Engineer: This site on CSON010336, a protein from Culicoides sonorensis, mixes hydrophobic helical surface with tyrosines and charged glutamates. How does a nanobody cover the oily parts without burying polar groups unpaired?

The target sequence is: MPSDLEIEEIHNLLSRHRIQIGKDIEAHLLGLLVKKNVLTLDDEEFVSNGLTIDDKCNRLIEIISKNGYDKFQEFCYSIESEFTKLITDLINDGLNCSKLN

The starting nanobody is: QVQLQESGGGLVQAGGSLRLSCAASGRTSTIIDMGWFRQAPGKEREFVAAVLLPSGITYYADSVKGRFTISRDNAKNTVFLQMNSLKPEDTAVYYCAGVALNYVPGYGLFKMYWGKGTQVTVSS

In silico complex, binder last:
Amino acid sequence: MPSDLEIEEIHNLLSRHRIQIGKDIEAHLLGLLVKKNVLTLDDEEFVSNGLTIDDKCNRLIEIISKNGYDKFQEFCYSIESEFTKLITDLINDGLNCSKLN
Amino acid sequence: QVQLQESGGGLVQAGGSLRLSCAASGRTSTIIDMGWFRQAPGKEREFVAAVLLPSGITYYADSVKGRFTISRDNAKNTVFLQMNSLKPEDTAVYYCAGVALNYVPGYGLFKMYWGKGTQVTVSS
């Protein structure tokens, strides 16, 4: 069971990048996450049923963060090949280091 | 956890080439990014090059673009830095760095590991 701190830390990081996440949802991020088994088909449907792109972002962020660090890890590995701006932004923010892009 | 070991440093004349290697050991499956930093005497450590290990996408500091190439082996536990057209200003200790998906509660969702460094000296 993920701790409240673990969930909060993941949620905070992803929320700082919601604009980029929204762009990536419009560019088929959810389909990739299903292909890589990060999301179930039910998860994808739930996220896609959000009424706005901001609502979709909130739903995705909640699914990733509430399932703890293992899910966050799966998410990070899955996005590397197709969503490189997002992954590099997450790494740099999470390390507070600009030189790793 | 993760240990990084550099090799391949040495003395070379300006215009020459060197190839650095960095081998990762320990919990290497958590590593998502590897790269190189360098530090010359009296200067701050600076970024050189990095590669995202799963995808192979690379990044370079402007000062080394076109001269240095970072690459990885098929097992993704070792990265290489091919350094061509070396200049005296490339003289530094070169440090391998790795970014792991390693959770430290209250401190971060990623952890950075450093090698001990390897000396590169470029004579004029």

Analyst: The structures and binding effects here are all computed, not measured. Numbering runs sequentially along each chain, without an antibody scheme. The binder's CDR3 spans target residues from Glu6 to Leu95, while CDR1 and CDR2 lie around target Tyr77 and Glu80.

Engineer: Does Leu109→Pro, in CDR3, make the binder less effective?

Analyst: Yes, far less effective in the prediction. Leucine lies against target Glu9, Ile10, Leu13, Tyr69 and Phe72, and its backbone hydrogen-bonds to Tyr69. Proline loses Glu9, Ile10 and that bond, probably because its ring has less reach and constrains the backbone. The starting design remains the current lead.

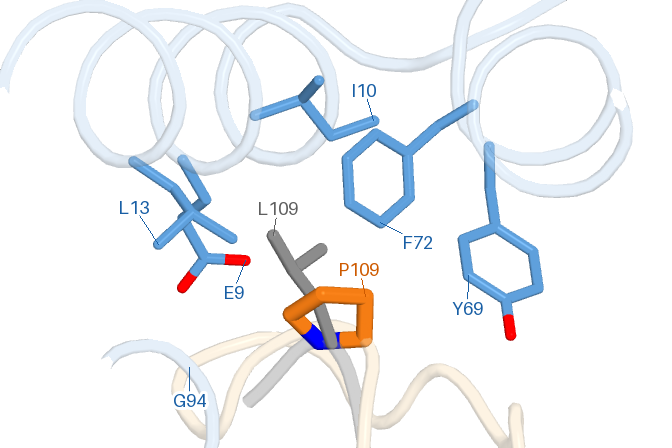
Leu109→Pro is shown with the old side chain gray, the new one orange, and target residues including Glu9, Ile10 and Tyr69 blue. These views use one predicted model apiece and draw its polar contacts as dashes; the discussion ignores those that don't recur across predictions.

Engineer: Is Leu52→Phe, in CDR2, a gain-of-affinity replacement?

Analyst: Yes, predicted affinity improves. Leucine only grazes target Glu80, Thr84 and Ile87, whereas phenylalanine settles against Glu80 and Ile87. Binder Ser55 also gains a hydrogen bond to target Glu80. The larger ring seems to close a gap, and this mutant becomes the current lead.

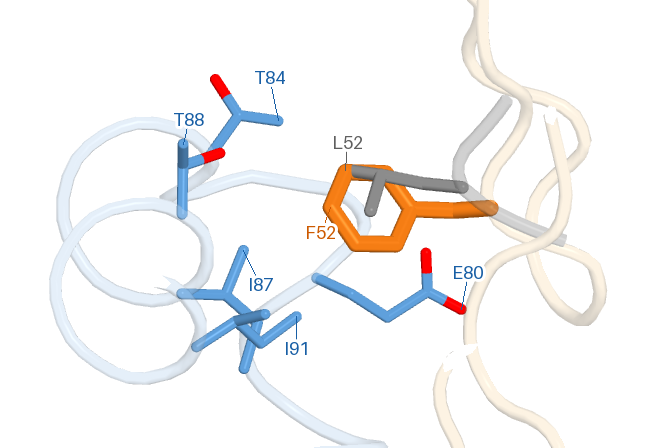
Leu52→Phe is shown with target Glu80, Thr84 and Ile87.

Engineer: Is binding impaired by Phe52→Ile?

Analyst: Yes, modelled binding is severely impaired. Isoleucine keeps target Glu80 but trades Ile87 for Thr84, and binder Ile32 and Pro54 lose their hold on target Tyr77. Hydrophobicity alone appears insufficient without the ring's reach, so Phe52 stays.

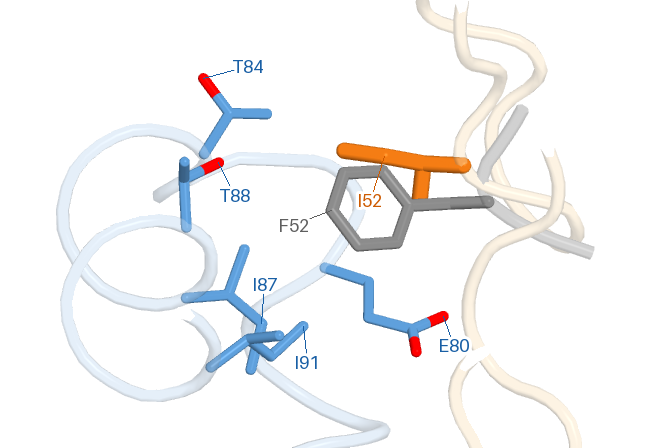
Phe52→Ile is shown with target Glu80, Thr84 and Ile87.

Engineer: Does Ile32→Leu, in CDR1, make the binder less effective?

Analyst: Yes, it is predicted to bind less well. Isoleucine touches target Cys76, Tyr77 and Ile87. Leucine adds Glu80 and Ile91 but gives up Cys76, and binder Val99 loses target Leu95. Since the two side chains are the same size, branching probably matters.

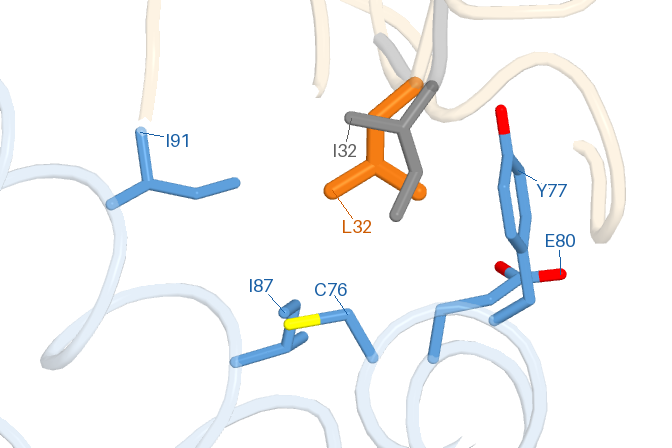
Ile32→Leu is shown with target Cys76, Tyr77, Ile87 and Ile91.

Engineer: Does Phe110→Lys, in CDR3, bring a gain in affinity?

Analyst: No, computed affinity falls sharply. Phenylalanine nestles among target Phe72, Cys76, Leu90, Ile91, Gly94 and Leu95. The lysine mutant cannot be placed reliably, so its contacts are unknown, but burying a charge in that nonpolar pocket would likely be costly.

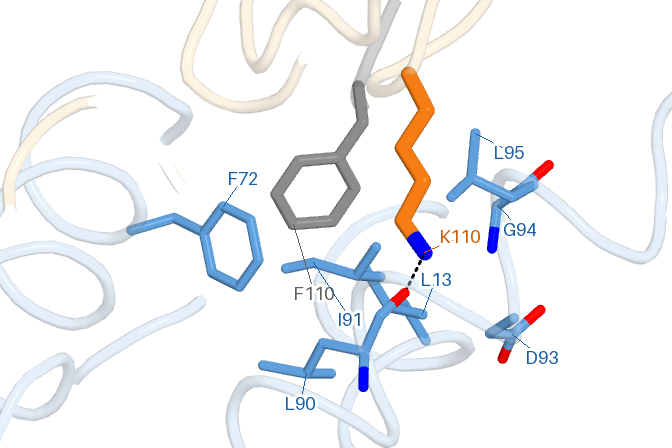
Phe110→Lys is shown with target Phe72, Leu90, Ile91 and Leu95.

Engineer: Is binding impaired by Leu101→Tyr, in CDR3?

Analyst: Yes, predicted binding is impaired. Tyrosine keeps leucine's packing against target Gln73, Cys76 and Tyr77, adds Tyr69, and hydrogen-bonds to Glu80 and the Tyr77 backbone. However, its own backbone bond to Gln73 disappears, as do those from binder Ser29 and Thr30 to target Tyr77. Accommodating the ring may cost more than the new bonds repay.

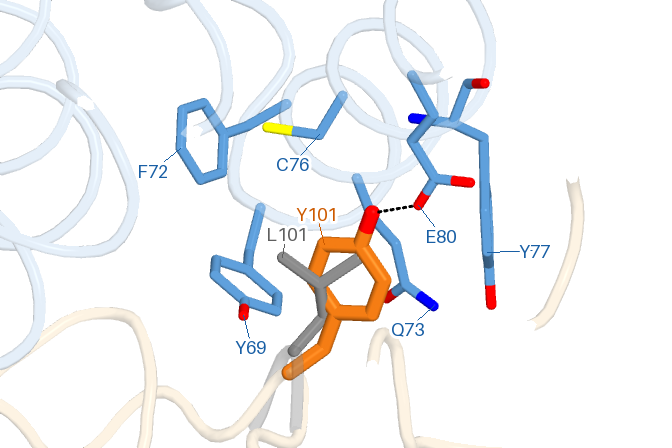
Leu101→Tyr is shown with target Gln73, Tyr77 and Glu80.

Engineer: Does Phe110→Asn leave the binder less effective?

Analyst: Yes, far less effective by prediction. No trustworthy arrangement emerges for this mutant. Asparagine is neutral, so lysine's charge is probably only part of the problem: neither supplies the ring's broad nonpolar surface against target Phe72 and Leu90.

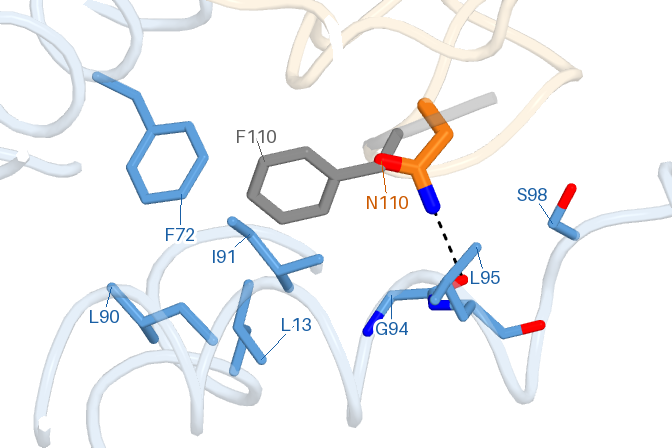
Phe110→Asn is shown with target Phe72, Leu90, Ile91 and Leu95.

Engineer: Is Tyr103→Asn, in CDR3, a gain-of-affinity replacement?

Analyst: No, it greatly reduces expected affinity. Tyrosine rests against target Glu6, Glu9 and Tyr69, hydrogen-bonding to Glu9 and the Glu6 backbone. Asparagine retains only Tyr69, and CDR1's contacts rearrange. Although it can form hydrogen bonds, it seems too short to reach these partners.

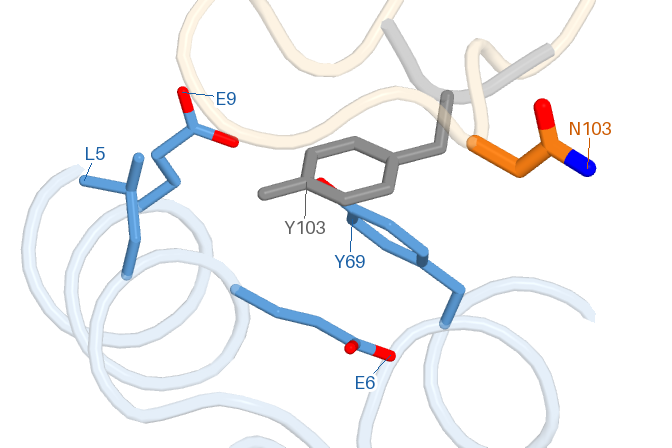
Tyr103→Asn is shown with target Glu6, Glu9 and Tyr69.

Engineer: Does binding suffer with Val99→Trp, in CDR3?

Analyst: Yes, predicted binding suffers badly. Both side chains touch target Ile91 and Leu95, but binder Ile32 and Phe110 lose target Cys76. The bulky indole may displace its neighbours, though the contacts hardly explain so large a drop.

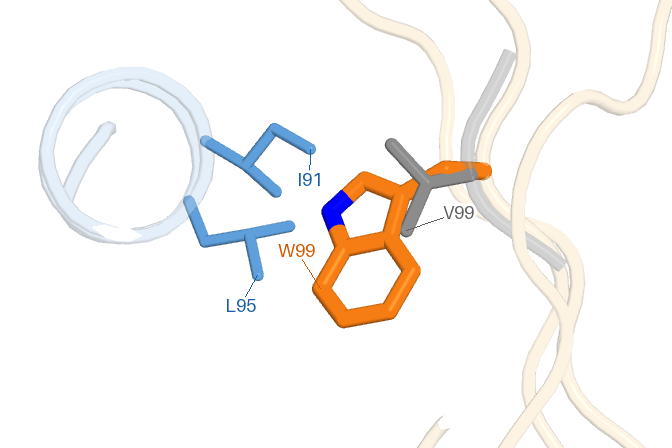
Val99→Trp is shown with target Ile91 and Leu95.

Engineer: Does Ile32→Val make the binder less effective?

Analyst: Yes, much less effective as modelled. Valine keeps target Tyr77 but loses Cys76 and Ile87, and binder Ser55 no longer hydrogen-bonds to target Glu80. Together with leucine, this suggests that isoleucine's length and shape both matter.

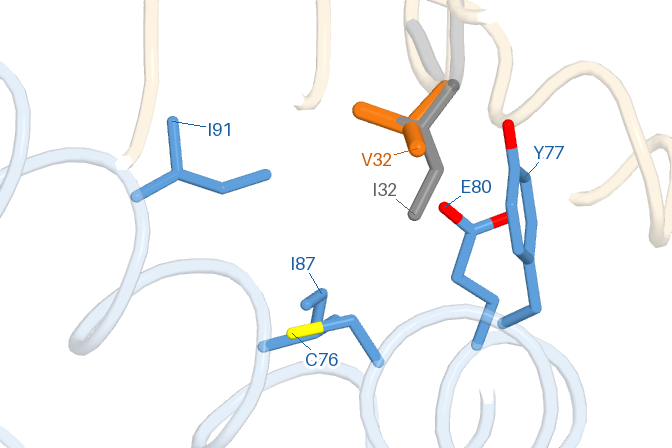
Ile32→Val is shown with target Cys76, Tyr77 and Ile87.

Engineer: Does Tyr103→Met increase affinity?

Analyst: No, it reduces predicted affinity. Methionine holds target Tyr69 but loses the packing and hydrogen bonds at Glu6 and Glu9. It fares less badly than asparagine, perhaps because a long nonpolar chain better imitates the ring.

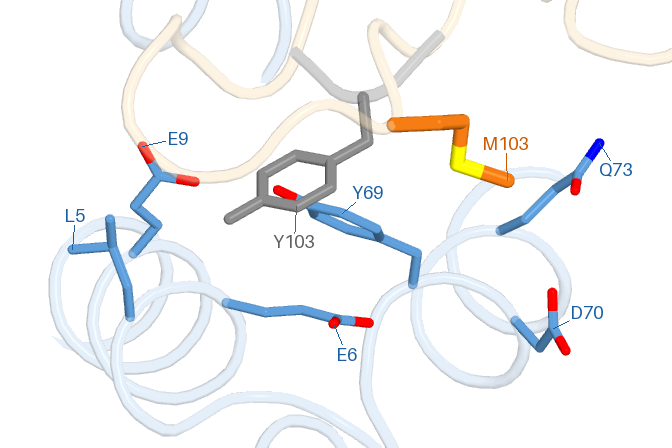
Tyr103→Met is shown with target Glu6, Glu9 and Tyr69.

Engineer: Is binding impaired by Asp33→Phe, in CDR1?

Analyst: No, computed binding is roughly preserved. Aspartate just brushes target Ile91, and phenylalanine finds no consistent partner. Binder Phe52 gains target Thr88, while binder Ile57 and Val99 lose target Thr84 and Leu95, respectively. The position looks peripheral, and the current lead keeps Asp33.

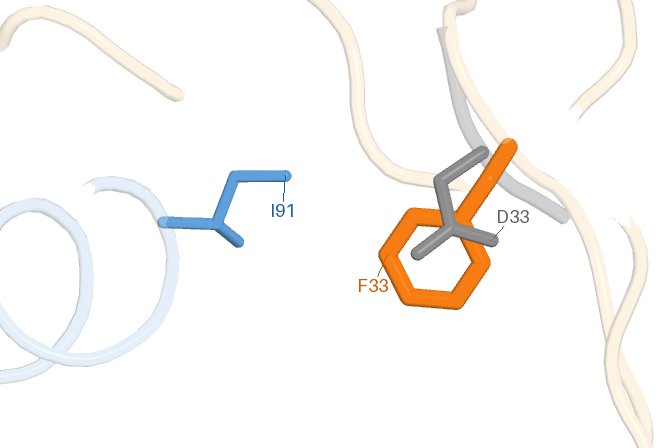
Asp33→Phe is shown with target Ile91.

Engineer: Does Pro54→Arg, in CDR2, make the binder less effective?

Analyst: No, it is predicted to be more effective. Proline touches target Tyr77 and Glu80, and arginine only Tyr77. Nearby, binder Phe52 and Tyr59 gain target Thr88, and binder Ser55 shifts its packing from target Ser81 to Glu80, although CDR1 loses backbone bonds to target Tyr77. CDR2 may be seated better. A positive charge could also suit the nearby glutamate, but no salt bridge appears. This mutant, which retains Phe52, becomes the current lead.

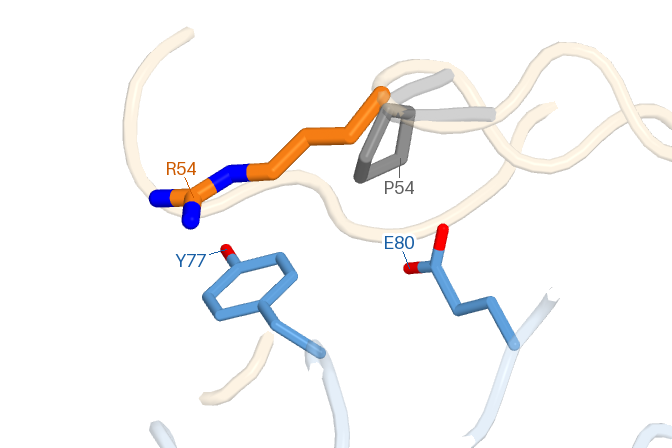
Pro54→Arg is shown with target Tyr77 and Glu80.

Engineer: Is Pro105→Ser, in CDR3, a gain-of-affinity replacement?

Analyst: No, modelled affinity drops steeply. Proline only skims target Leu5 and Glu9, while serine packs against Leu5 and hydrogen-bonds to Tyr69. Across the interface, however, binder Phe52 loses target Thr88 and Ile91. Proline's rigidity may hold a loop shape that positions the whole binder.

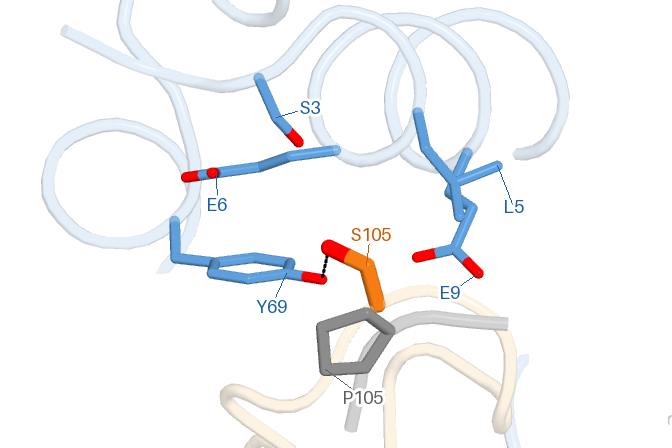
Pro105→Ser is shown with target Leu5, Glu9 and Tyr69.

Engineer: Is binding impaired by Arg54→Thr?

Analyst: Yes, the prediction is weaker binding. Arginine lies against target Tyr77, whereas threonine scarcely reaches Tyr77 or Glu80. Binder Phe52 loses target Thr88 and Ile91, and binder Ser55 loses a hydrogen bond to target Glu80. The short side chain may support CDR2 less well.

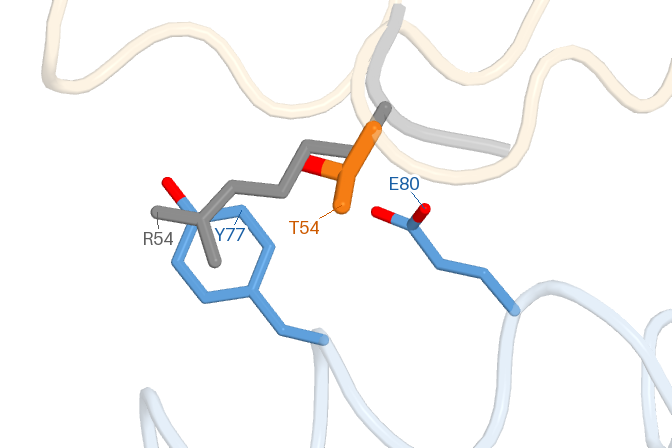
Arg54→Thr is shown with target Tyr77 and Glu80.

Engineer: Does Arg54→Phe render the binder less effective?

Analyst: Yes, it is expected to bind far less well. Phenylalanine makes a backbone hydrogen bond to target Glu80 but abandons Tyr77, and binder Phe52 and Tyr59 lose target Thr88. Bulk apparently cannot stand in for arginine's flexible reach or charge.

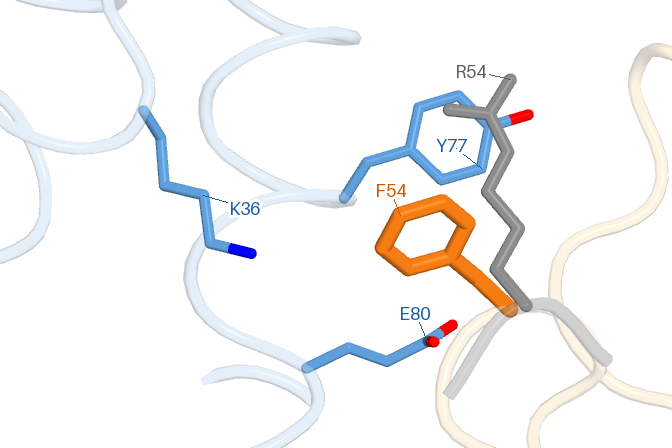
Arg54→Phe is shown with target Lys36, Tyr77 and Glu80.

Engineer: Does Ser55→His, in CDR2, bring a gain in affinity?

Analyst: No, it lowers computed affinity. Serine hydrogen-bonds to target Glu80 through both backbone and side chain. Histidine keeps the side-chain bond and adds packing against target Ser81, but loses the backbone bond. A small residue may let the loop approach more closely.

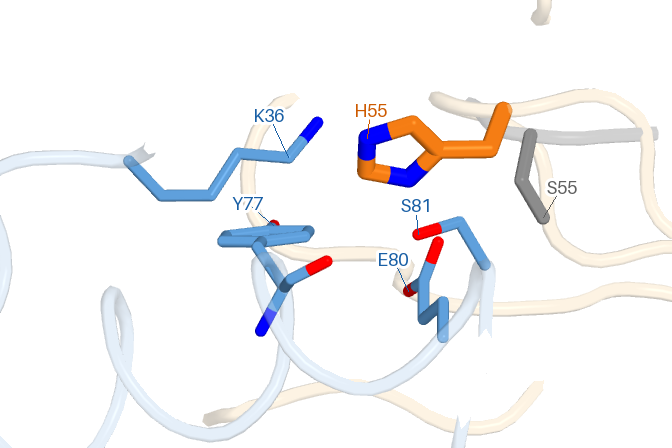
Ser55→His is shown with target Glu80 and Ser81.

Engineer: Is binding impaired by Tyr103→Met now that the binder carries Arg54?

Analyst: Yes, predicted binding is impaired here too. Methionine again keeps only target Tyr69, losing Glu6 and Glu9, while binder Phe52 loses target Thr88 and Ile91. The repeat suggests that tyrosine's ring and hydroxyl matter in either background.

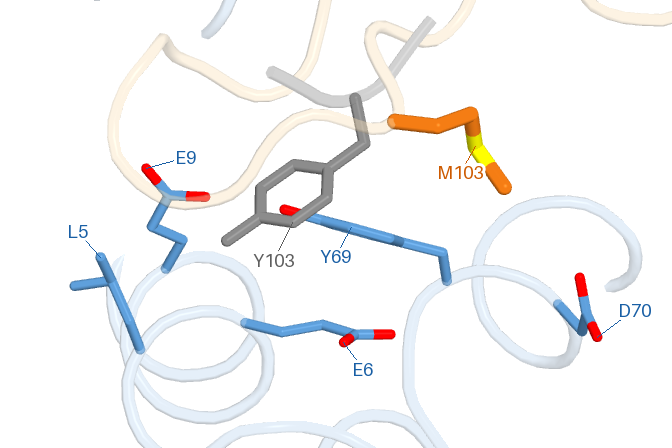
Tyr103→Met is shown with target Leu5, Glu6, Glu9 and Tyr69.

Engineer: Which design is best overall?

Analyst: The one carrying Leu52→Phe and Pro54→Arg. It is predicted to bind far better than the starting nanobody, and its interface is modelled with confidence.

Its sequence is: QVQLQESGGGLVQAGGSLRLSCAASGRTSTIIDMGWFRQAPGKEREFVAAVFLRSGITYYADSVKGRFTISRDNAKNTVFLQMNSLKPEDTAVYYCAGVALNYVPGYGLFKMYWGKGTQVTVSS

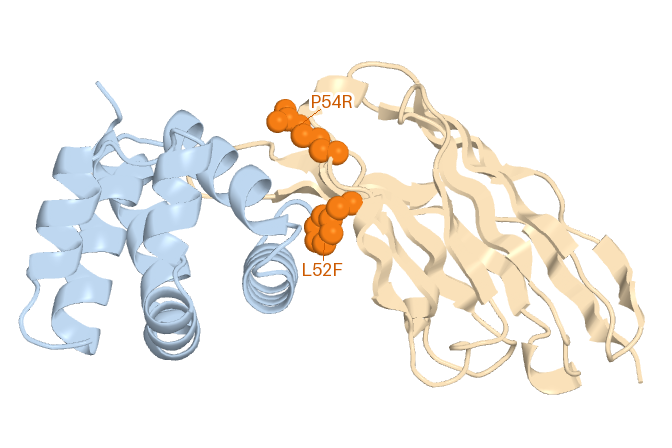
The whole complex shows the target in pale blue and the binder in pale orange, with the side chains from Leu52→Phe and Pro54→Arg as orange spheres.

Engineer: What does this target want from a binder?

Analyst: The predictions favor closely fitted nonpolar side chains in the middle of the site. The binder's Phe110 fills the pocket around target Phe72 and Leu90, and its Leu109 reaches target Ile10 and Leu13. Its Ile32 and Leu101 cover target Cys76 and Tyr77, while its compact Val99 and aromatic Phe52 meet target Ile91.

At the polar edges, they favor binder Tyr103 bonding to target Glu6 and Glu9, a small hydrogen-bonding Ser55 beside target Glu80, and a long Arg54 against target Tyr77. They also favor keeping binder Pro105, possibly for loop shape.

They disfavor polar residues at binder position 110, proline at 109, extra bulk at 55, 99 or 101, and a shorter or differently branched side chain at 32. A new hydrogen bond is no guarantee of better predicted binding, particularly when contacts elsewhere are lost.